User: The target is an ester cyclase from Actinomycetota, with this sequence: MEAVTADDPRVLVRRLHAEAMGARDLDLLDRYFAPDFVSHNRPPELPPGLAGVKAFFQLFRDALPDVDVTVDQLLCEGEWVAVATTTRGTHTGAPLLGIPATGRRVEITGVDMIRVCDGRIVEHRGLTDTVGLLHQLS
The starting binder is: GSERRGLLAVFVPGEADAREMPQEELRRFLREHEGEIRALLAELPANVRAKISFKEDEDADLVIVVPDDASEEERERAREIMRRIIELAKRAQ

In silico complex, binder last:
Amino acid sequence: MEAVTADDPRVLVRRLHAEAMGARDLDLLDRYFAPDFVSHNRPPELPPGLAGVKAFFQLFRDALPDVDVTVDQLLCEGEWVAVATTTRGTHTGAPLLGIPATGRRVEITGVDMIRVCDGRIVEHRGLTDTVGLLHQLS
Amino acid sequence: GSERRGLLAVFVPGEADAREMPQEELRRFLREHEGEIRALLAELPANVRAKISFKEDEDADLVIVVPDDASEEERERAREIMRRIIELAKRAQ
Repeated sequence: MEAVTADDPRVLVRRLHAEAMGARDLDLLDRYFAPDFVSHNRPPELPPGLAGVKAFFQLFRDALPDVDVTVDQLLCEGEWVAVATTTRGTHTGAPLLGIPATGRRVEITGVDMIRVCDGRIVEHRGLTDTVGLLHQLS
Repeated sequence: GSERRGLLAVFVPGEADAREMPQEELRRFLREHEGEIRALLAELPANVRAKISFKEDEDADLVIVVPDDASEEERERAREIMRRIIELAKRAQ
């Protein structure tokens, strides 16, 4: 069992997922993202950069008050971390994909590639299974 | 690179104490000591969150997350609980 620094990309990405989907203040994300952070595949209605990341997490937190995220796999190669996640919750809150609360339990998978430089997240590319989510809410 | 590593971590605002070990070893530890580990996690302050994962189809980890508004007493309690889990893991090896 080996000590790992707080700047290790795997530690940083796990911390991000643990804090972002909990009842935590999203302002904590400012500590982990570079000012020039870029996300390539964000929904076009969300703002660019970290503001978009915060808005994305807030949408799920508002729609799914019991939201929980599992990190299914995490792989690291150089500066890049690839992470597969499953997000689970019950749609009892705010509208999701424009659909008012359905009362249905949802299970949303996603994959993200995250680049870490100097202990900060600088770049993201990823996909969320929005088609699967829409089917579960229909 | 090729062998995946599991994580034991406590995240306190401004700091982290993290340990890694091979996925299979961590998964076995968490499964075999689940009762003791959950008893330790139950000692955490109500506002401190913990997540434990050891299912075969996901990476094994155990993470304690201390909120930004936690008191110093709550922060120290979380650190102490993680230290006890780490000691349990050392004895199990």
Every structure and binding effect discussed here is computed, not measured, so experiments could tell a different story. What does R19L/V48F do to the binder's affinity for the target?

Reply: Lowers it by a wide margin, according to the predictions, so the starting design stays the best so far. In that design, the binder's Arg19 sits on strand 2 against the target's Met1, Glu2 and Ala3, while Val48, in a loop, has no steady contact with the target. The model places neither new side chain reliably, so the contacts cannot explain the drop or divide it between the two substitutions.

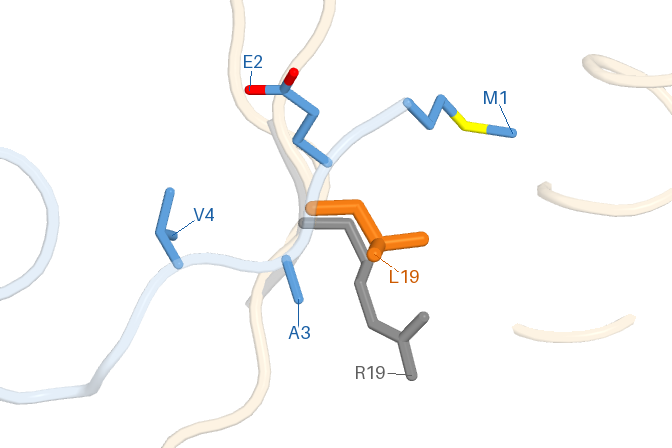
Close-up of R19L near the target's Met1, Glu2, Ala3 and Val4, with the old side chain in gray, the new one in orange and target residues in blue. Each close-up shows one of several predicted models, with close polar atoms joined by dashes; a bond that most other predictions lack is treated as absent in the text.

User: Can you tell me whether R19L/D61V improves or worsens binding to the target?

Reply: Worsens it, and the predicted loss is again large; the starting design remains the reference. Asp61, on the binder's strand 4, packs against the target's Arg14 and forms a salt bridge with it. Valine has no charge to offer that arginine, which may contribute to the loss. Arg19 changes too, though, and the modelled pose is unreliable, so neither substitution can be blamed alone.

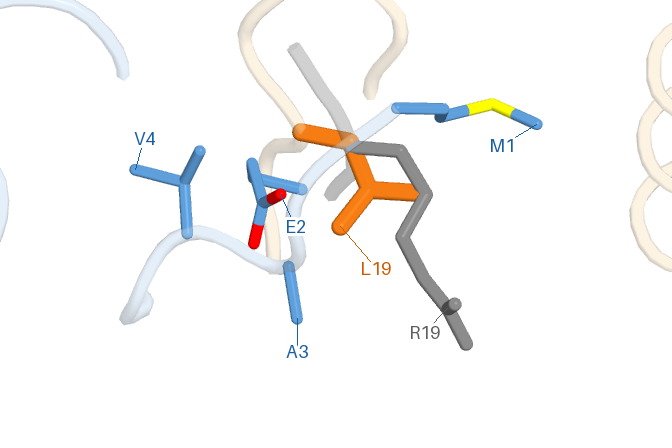
R19L laid onto the earlier design's pose, near the target's Met1, Glu2, Ala3 and Val4.

User: Can you please tell me, is the E58I variant better, worse, or the same as the running best for binding the target?

Reply: Better, by prediction, and E58I is carried forward. Glu58 lies in a binder loop against the target's Asp72, so two negative charges sit close together. Ile58 still packs on Asp72 but brings no charge. Relief from that repulsion is a likely reason for the gain.

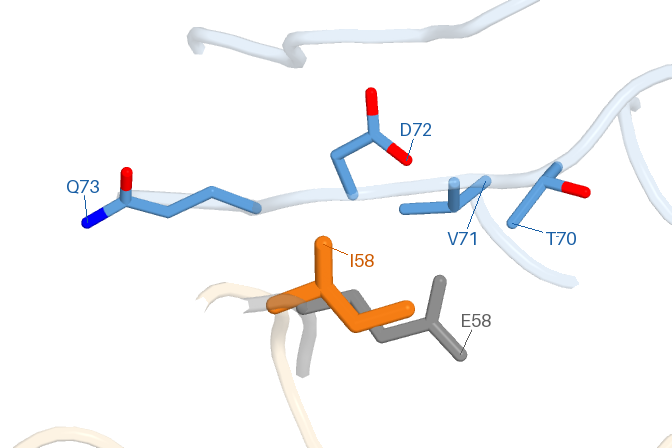
Close-up of E58I with the target's Thr70, Val71, Asp72 and Gln73.

User: What does Q93F do to the binder's affinity for the target?

Reply: Nothing meaningful; predicted affinity holds steady, and the best design so far is unchanged. Gln93, in a loop near the end of the chain, only grazes the target's Met1, and Phe93 makes no steady contact at all. Elsewhere, the binder's Arg4 now packs on the target's Gln73. With so little at stake at position 93, a flat result is unsurprising.

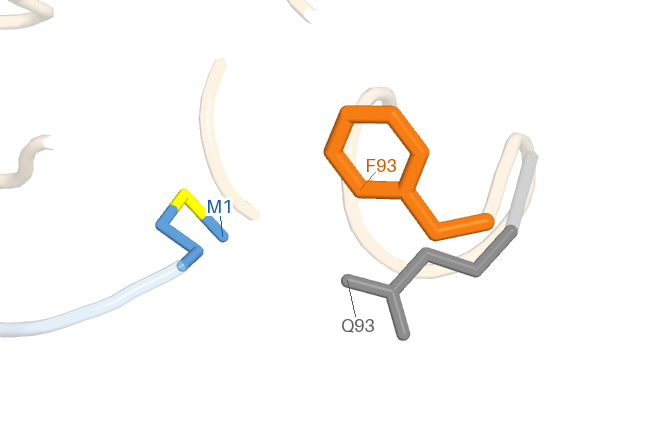
Close-up of Q93F beside the target's Met1.

User: Can you tell me whether K51N improves or worsens binding to the target?

Reply: Worsens it, the model predicts, so Lys51 stays. From strand 3, this lysine forms a salt bridge with the target's Asp68, and its side chain hydrogen-bonds to the backbone of Val69. It also hydrogen-bonds to and packs on Thr70. Asn51 keeps no steady contact. Asparagine is shorter and uncharged, so it probably cannot replace what lysine does beside an aspartate.

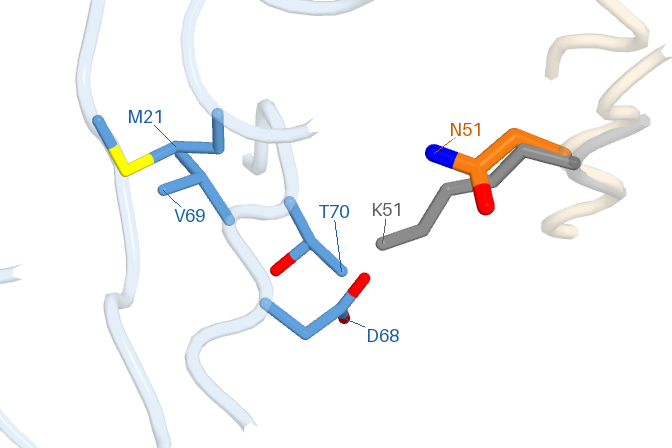
Close-up of K51N with the target's Met21, Asp68, Val69 and Thr70.

User: Can you please tell me, is the R49M variant better, worse, or the same as the running best for binding the target?

Reply: Worse, and far worse by prediction; the candidate is dropped. Arg49 is on strand 3, packed near the target's Arg24 despite their matching charges. Removing a like charge might be expected to help, so those contacts do not explain the result. In the starting design, however, this arginine's side chain hydrogen-bonds to the backbone of the target's Ala18, something methionine is poorly suited to do. The new side chain has no trustworthy placement, so that remains only a possibility.

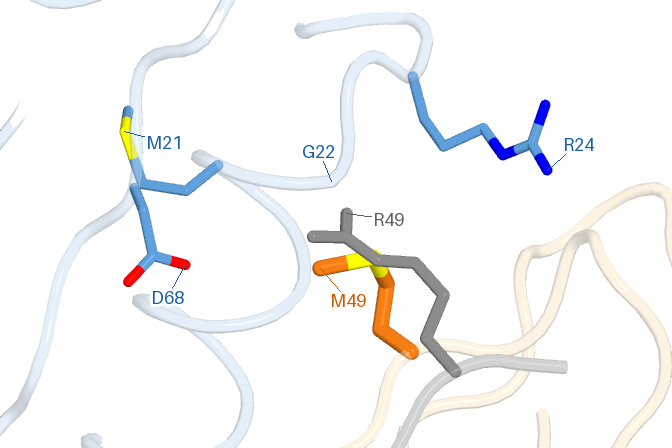
Close-up of R49M with the target's Met21, Gly22, Arg24 and Asp68.

User: What does S53N/D61E do to the binder's affinity for the target?

Reply: Raises it, by prediction, and both substitutions join the best design so far. On strand 4, Glu61 keeps the salt bridge that Asp61 made with the target's Arg14, though not the packing. On strand 3, Ser53 had no steady target contact, and Asn53 lightly touches Thr70. The binder's Lys51 also comes to pack on the target's Ala18. Keeping an acid opposite Arg14 fits the result, but the pair was tested together, so the gain cannot be assigned to either member.

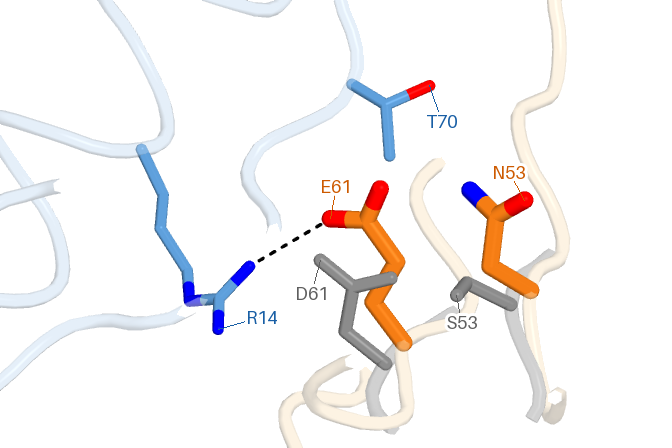
Close-up of D61E and S53N with the target's Arg14 and Thr70.

User: Can you tell me whether E20W/Q93F improves or worsens binding to the target?

Reply: Worsens it, with a large predicted drop, so neither substitution is kept. Glu20, on strand 2, has a salt bridge with the target's Arg10, although Asp8 is a like charge nearby. Trp20 keeps the backbone pairing with Glu2, packs on Val4, Arg10 and Val11, and hydrogen-bonds to Asp8, but the salt bridge is gone. That lost charge pairing may outweigh the added packing. Q93F was neutral alone in an earlier background, which points towards position 20 without proving it.

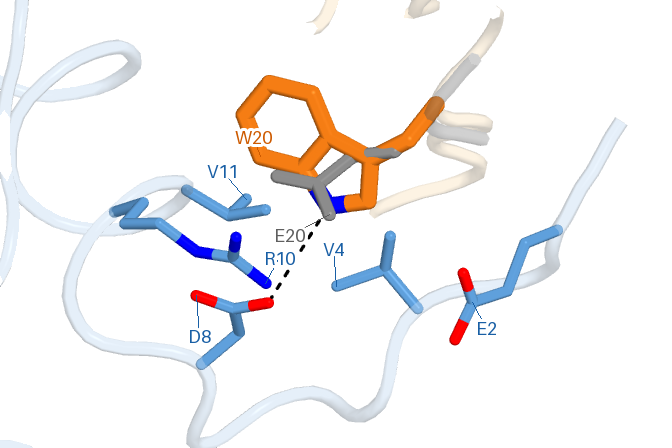
Close-up of E20W with the target's Glu2, Val4, Asp8, Arg10 and Val11.

User: Can you please tell me, is the M21I/I58G variant better, worse, or the same as the running best for binding the target?

Reply: Worse, by a large predicted margin; the best design so far stands. Ile21, on strand 2, still packs on the target's Met1, just as Met21 did. In the loop, Gly58 only brushes Asp72, where Ile58 had packed. Glycine has no side chain to cover the surface, so I58G is a plausible source of the harm, but the pair does not isolate it.

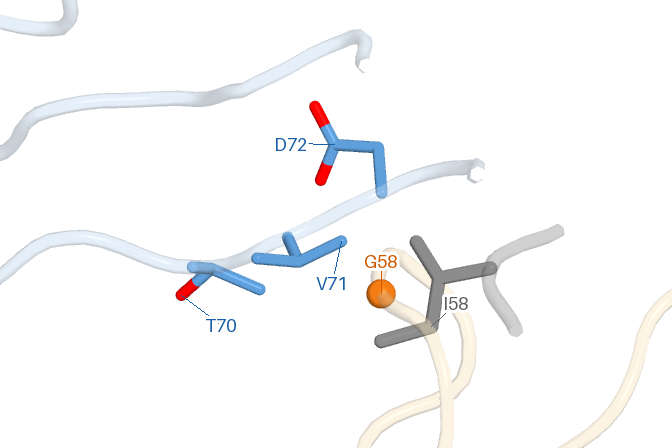
Close-up of I58G with the target's Thr70, Val71 and Asp72.

User: What does L8G/R49Q do to the binder's affinity for the target?

Reply: Lowers it sharply, in the model's estimate, and the candidate is not carried forward. Leu8, on strand 1, lightly touches the target's Met1; Arg49 has only light contact with Ala18 and Gly22 in this pose. Such slight contacts do not account for so large a drop, and the variant's own pose is too uncertain to help. Glutamine does lack arginine's charge, but the two substitutions cannot be separated.

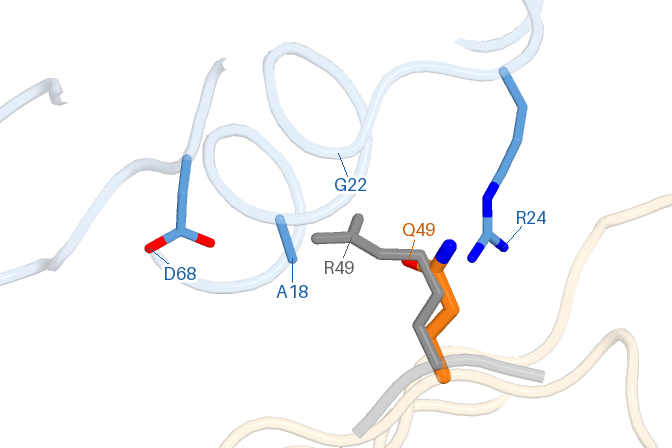
Close-up of R49Q with the target's Ala18, Gly22, Arg24 and Asp68.

User: Can you tell me whether R19L improves or worsens binding to the target?

Reply: Worsens it, again with a large predicted loss, so Arg19 stays. This time the substitution stands alone. Leu19 still packs on the target's Met1 and Ala3 but loses Glu2. The binder's Arg5 gains a salt bridge with Glu2 and its Ala89 packs on Met1, yet neither makes up the difference. A positive side chain probably suits the spot beside Glu2 better than a neutral one. The result also suggests that R19L could account for much of the loss in the two earlier pairs containing it.

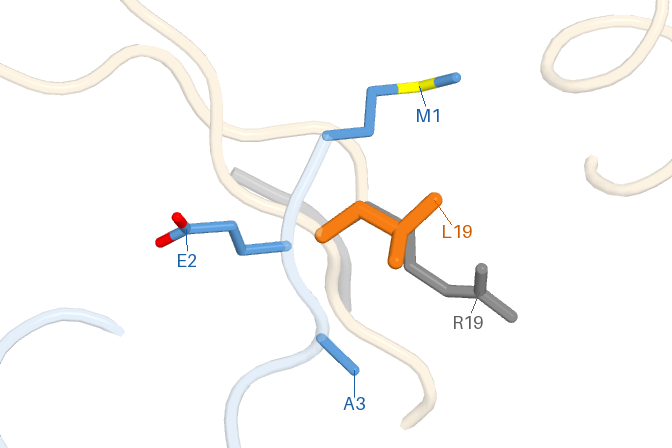
Close-up of R19L on its own with the target's Met1, Glu2 and Ala3.

User: Can you please tell me, is the A18E/N53E variant better, worse, or the same as the running best for binding the target?

Reply: Worse, and by a wide predicted margin; the best design so far is unchanged. The binder's Ala18, on strand 2, pairs backbone to backbone with the target's Val4 and packs on Val11. Asn53 only grazes Thr70. Glutamate is larger and charged, a likely poor match for the greasy Val11. The variant has no dependable pose, however, and N53E may share the blame.

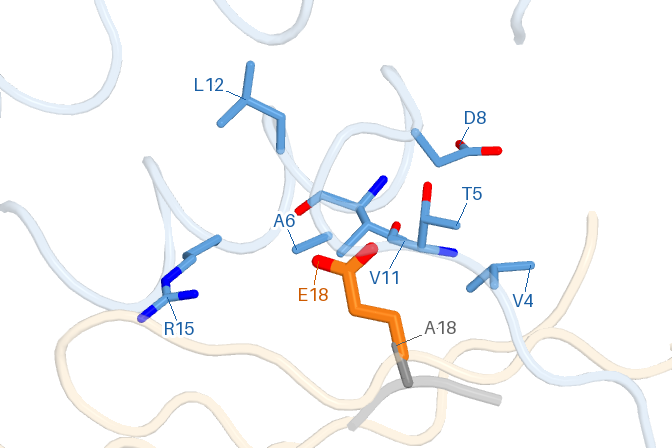
A18E laid onto the earlier design's pose, near the target's Val4, Thr5, Ala6, Asp8, Val11, Leu12 and Arg15.

User: What does F11K do to the binder's affinity for the target?

Reply: Lowers it greatly, the predictions say, so Phe11 is retained. On strand 1, this phenylalanine packs on the target's Val11 and Arg15. Lysine swaps an aromatic, water-avoiding surface for a positive charge near an arginine, which probably explains the loss. The new contacts themselves cannot be read, because the pose is not reliable.

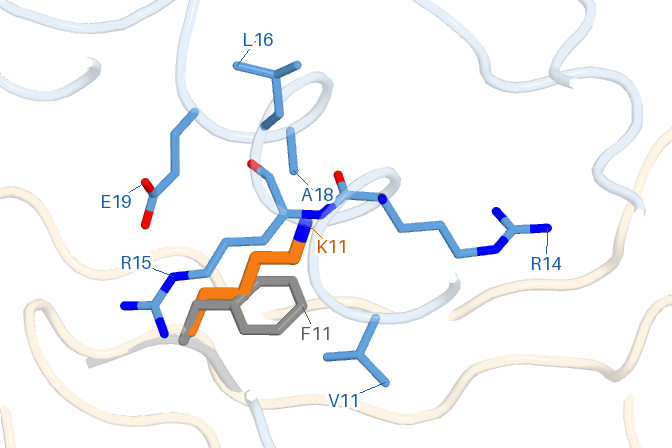
F11K laid onto the earlier design's pose, near the target's Val11, Arg14, Arg15, Leu16, Ala18 and Glu19.

User: Can you tell me whether V65A improves or worsens binding to the target?

Reply: Worsens it, by prediction, and the substitution is not kept. Val65, on strand 4, packs on the target's Ala18 and Glu19. Ala65 reaches the same two residues only lightly, and the binder's Lys51 also stops packing on Ala18. The smaller side chain probably leaves this part of the interface less well filled.

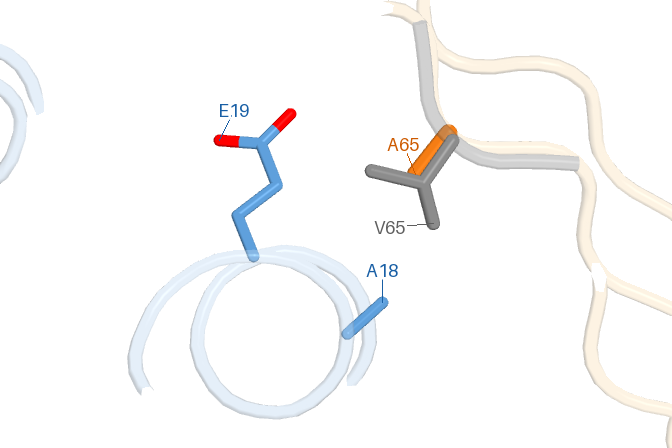
Close-up of V65A with the target's Ala18 and Glu19.

User: Can you please tell me, is the V63L variant better, worse, or the same as the running best for binding the target?

Reply: Better, the model predicts, and V63L is carried forward. The contacts do not show why. Residue 63, on strand 4, lightly touches the target's Ala18 both before and after, and the binder's Val65 actually loses its packing on Ala18. Leucine is the larger greasy side chain, but nothing at the interface clearly turns that into a benefit.

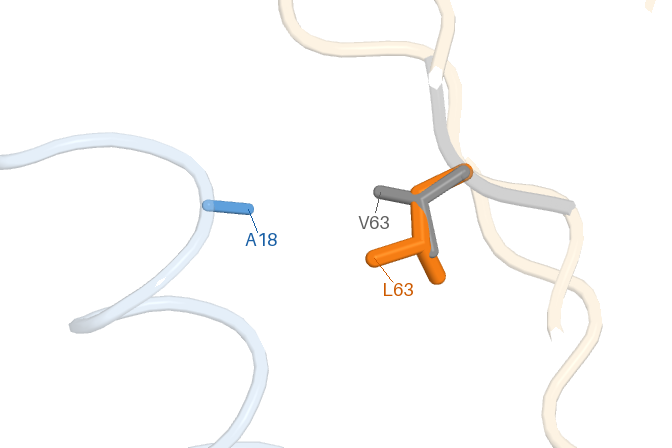
Close-up of V63L with the target's Ala18.

User: What does D59H do to the binder's affinity for the target?

Reply: Lowers it, in the model's view, so Asp59 remains. This loop aspartate forms a salt bridge with the target's Arg14, while its side chain hydrogen-bonds to the backbone of Leu74. His59 keeps the backbone pairing with Asp72 and packs on Arg14, Gln73 and Leu74, but has only a hydrogen bond to Arg14 and loses the one to Leu74's backbone. Giving up a firm negative charge opposite an arginine is the likely cost.

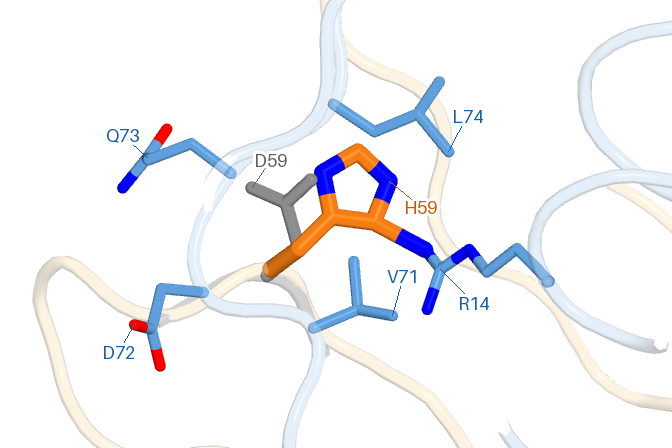
Close-up of D59H with the target's Arg14, Val71, Asp72, Gln73 and Leu74.

User: Can you tell me whether L8E/E20Y improves or worsens binding to the target?

Reply: Worsens it, with another large predicted drop, and the candidate is set aside. Glu8 gains a salt bridge with the target's Arg14, where Leu8 had merely touched Met1. Tyr20 keeps the backbone pairing with Glu2 and packs on Val4, Arg10 and Val11, but the salt bridge from Glu20 to Arg10 disappears. Nearby, Leu7 no longer packs on Arg14, and the backbones of Val12 and Glu15 lose their hydrogen bonds to Arg15. The new charge pair seemingly cannot offset these losses, though each substitution's share is unknown.

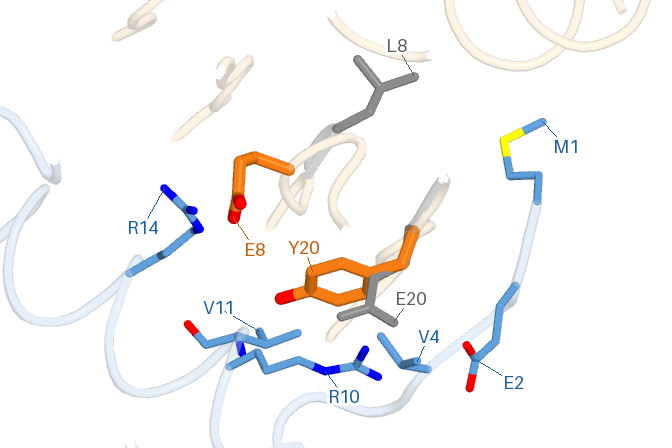
Close-up of E20Y and L8E with the target's Met1, Glu2, Val4, Arg10, Val11 and Arg14.

User: Can you please tell me, is the R49Y/I58V variant better, worse, or the same as the running best for binding the target?

Reply: Worse, by prediction, so Arg49 and Ile58 both stay. Val58 still packs on the target's Thr70 and Asp72, much as isoleucine did. Tyr49 trades the hydrogen bond to Ala18's backbone for one to the target's Asp68. Two more contacts vanish: the binder's Arg4 on Gln73 and Lys51 on Ala18. Losing arginine's positive charge near Asp68 may matter, but the pair leaves that open.

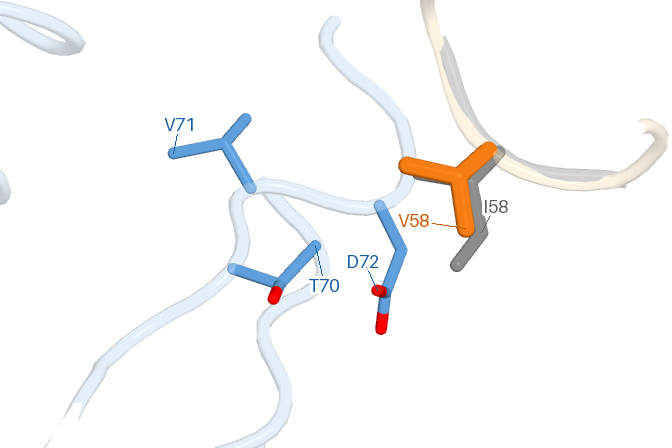
Close-up of I58V with the target's Thr70, Val71 and Asp72.

User: What does P13L/A18G do to the binder's affinity for the target?

Reply: Lowers it, and the predicted loss is large; the candidate is rejected. The whole modelled pose shifts. Gly18 loses both the backbone pairing with the target's Val4 and the packing on Val11, leaving a light touch on Asp8. Leu13 has no steady contact, where Pro13 had grazed Arg15. Phe11 also leaves Val11, and Val12's backbone loses its bond to Arg15. Glycine's added flexibility may loosen this strand, but P13L could contribute too.

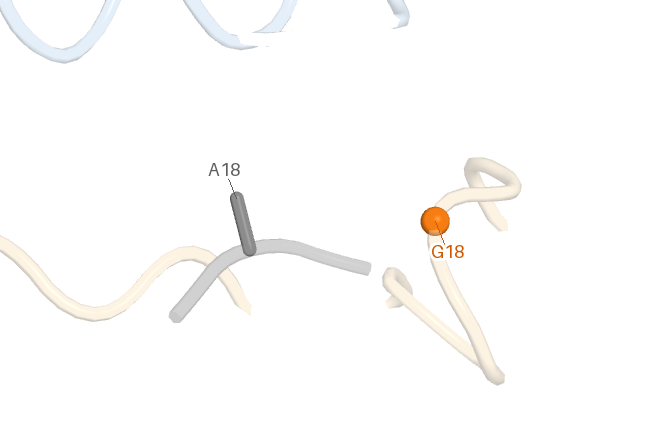
A18G, with the old binder laid onto the new pose.

User: Which design ends up best?

Reply: The one combining E58I, S53N/D61E and V63L, which is predicted to bind far better than the starting design. Its sequence is: GSERRGLLAVFVPGEADAREMPQEELRRFLREHEGEIRALLAELPANVRAKINFKEDIDAELLIVVPDDASEEERERAREIMRRIIELAKRAQ

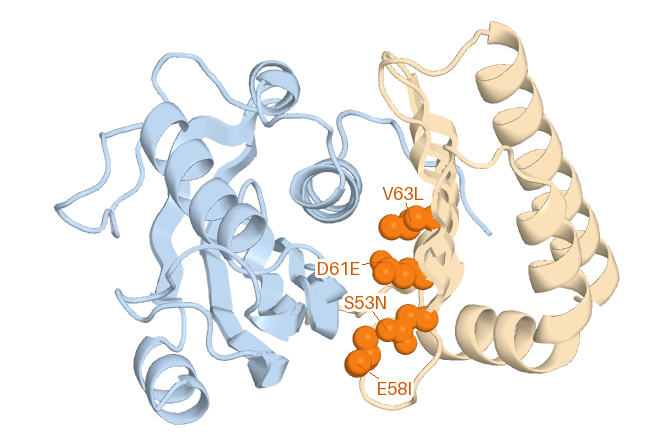
The whole final complex, with the target in pale blue, the binder in pale orange and the side chains that differ from the start as orange spheres.

User: What does this target want from a binder?

Reply: The predictions favor charges matched to the target's own. Around its Arg14, they favor acids at binder positions 59 and 61: histidine at 59 is worse, while glutamate at 61 appears in an improved pair. Glu20 looks valuable opposite Arg10, since both aromatic replacements came with large losses, though always alongside another change. Lys51 suits the target's Asp68, and Arg19 suits the stretch from Met1 to Ala3.

Greasy contacts matter as well. Phe11 belongs against Val11 and Arg15, and Val65 is favored over alanine beside Ala18 and Glu19. Position 18 appears to need a small residue that holds the strand pairing with Val4; alanine does this, while glycine and glutamate both fare badly in pairs. At 58, uncharged isoleucine is favored over glutamate near Asp72.

Arg49 is best left alone: methionine hurts by itself, and glutamine and tyrosine fare badly in pairs. Leucine at 63 helps for reasons the contacts do not reveal, and position 93 seems tolerant.

What to avoid, then, is an acid crowding Asp72, a positive charge in place of Phe11, and the loss of a charged partner for the sake of extra packing.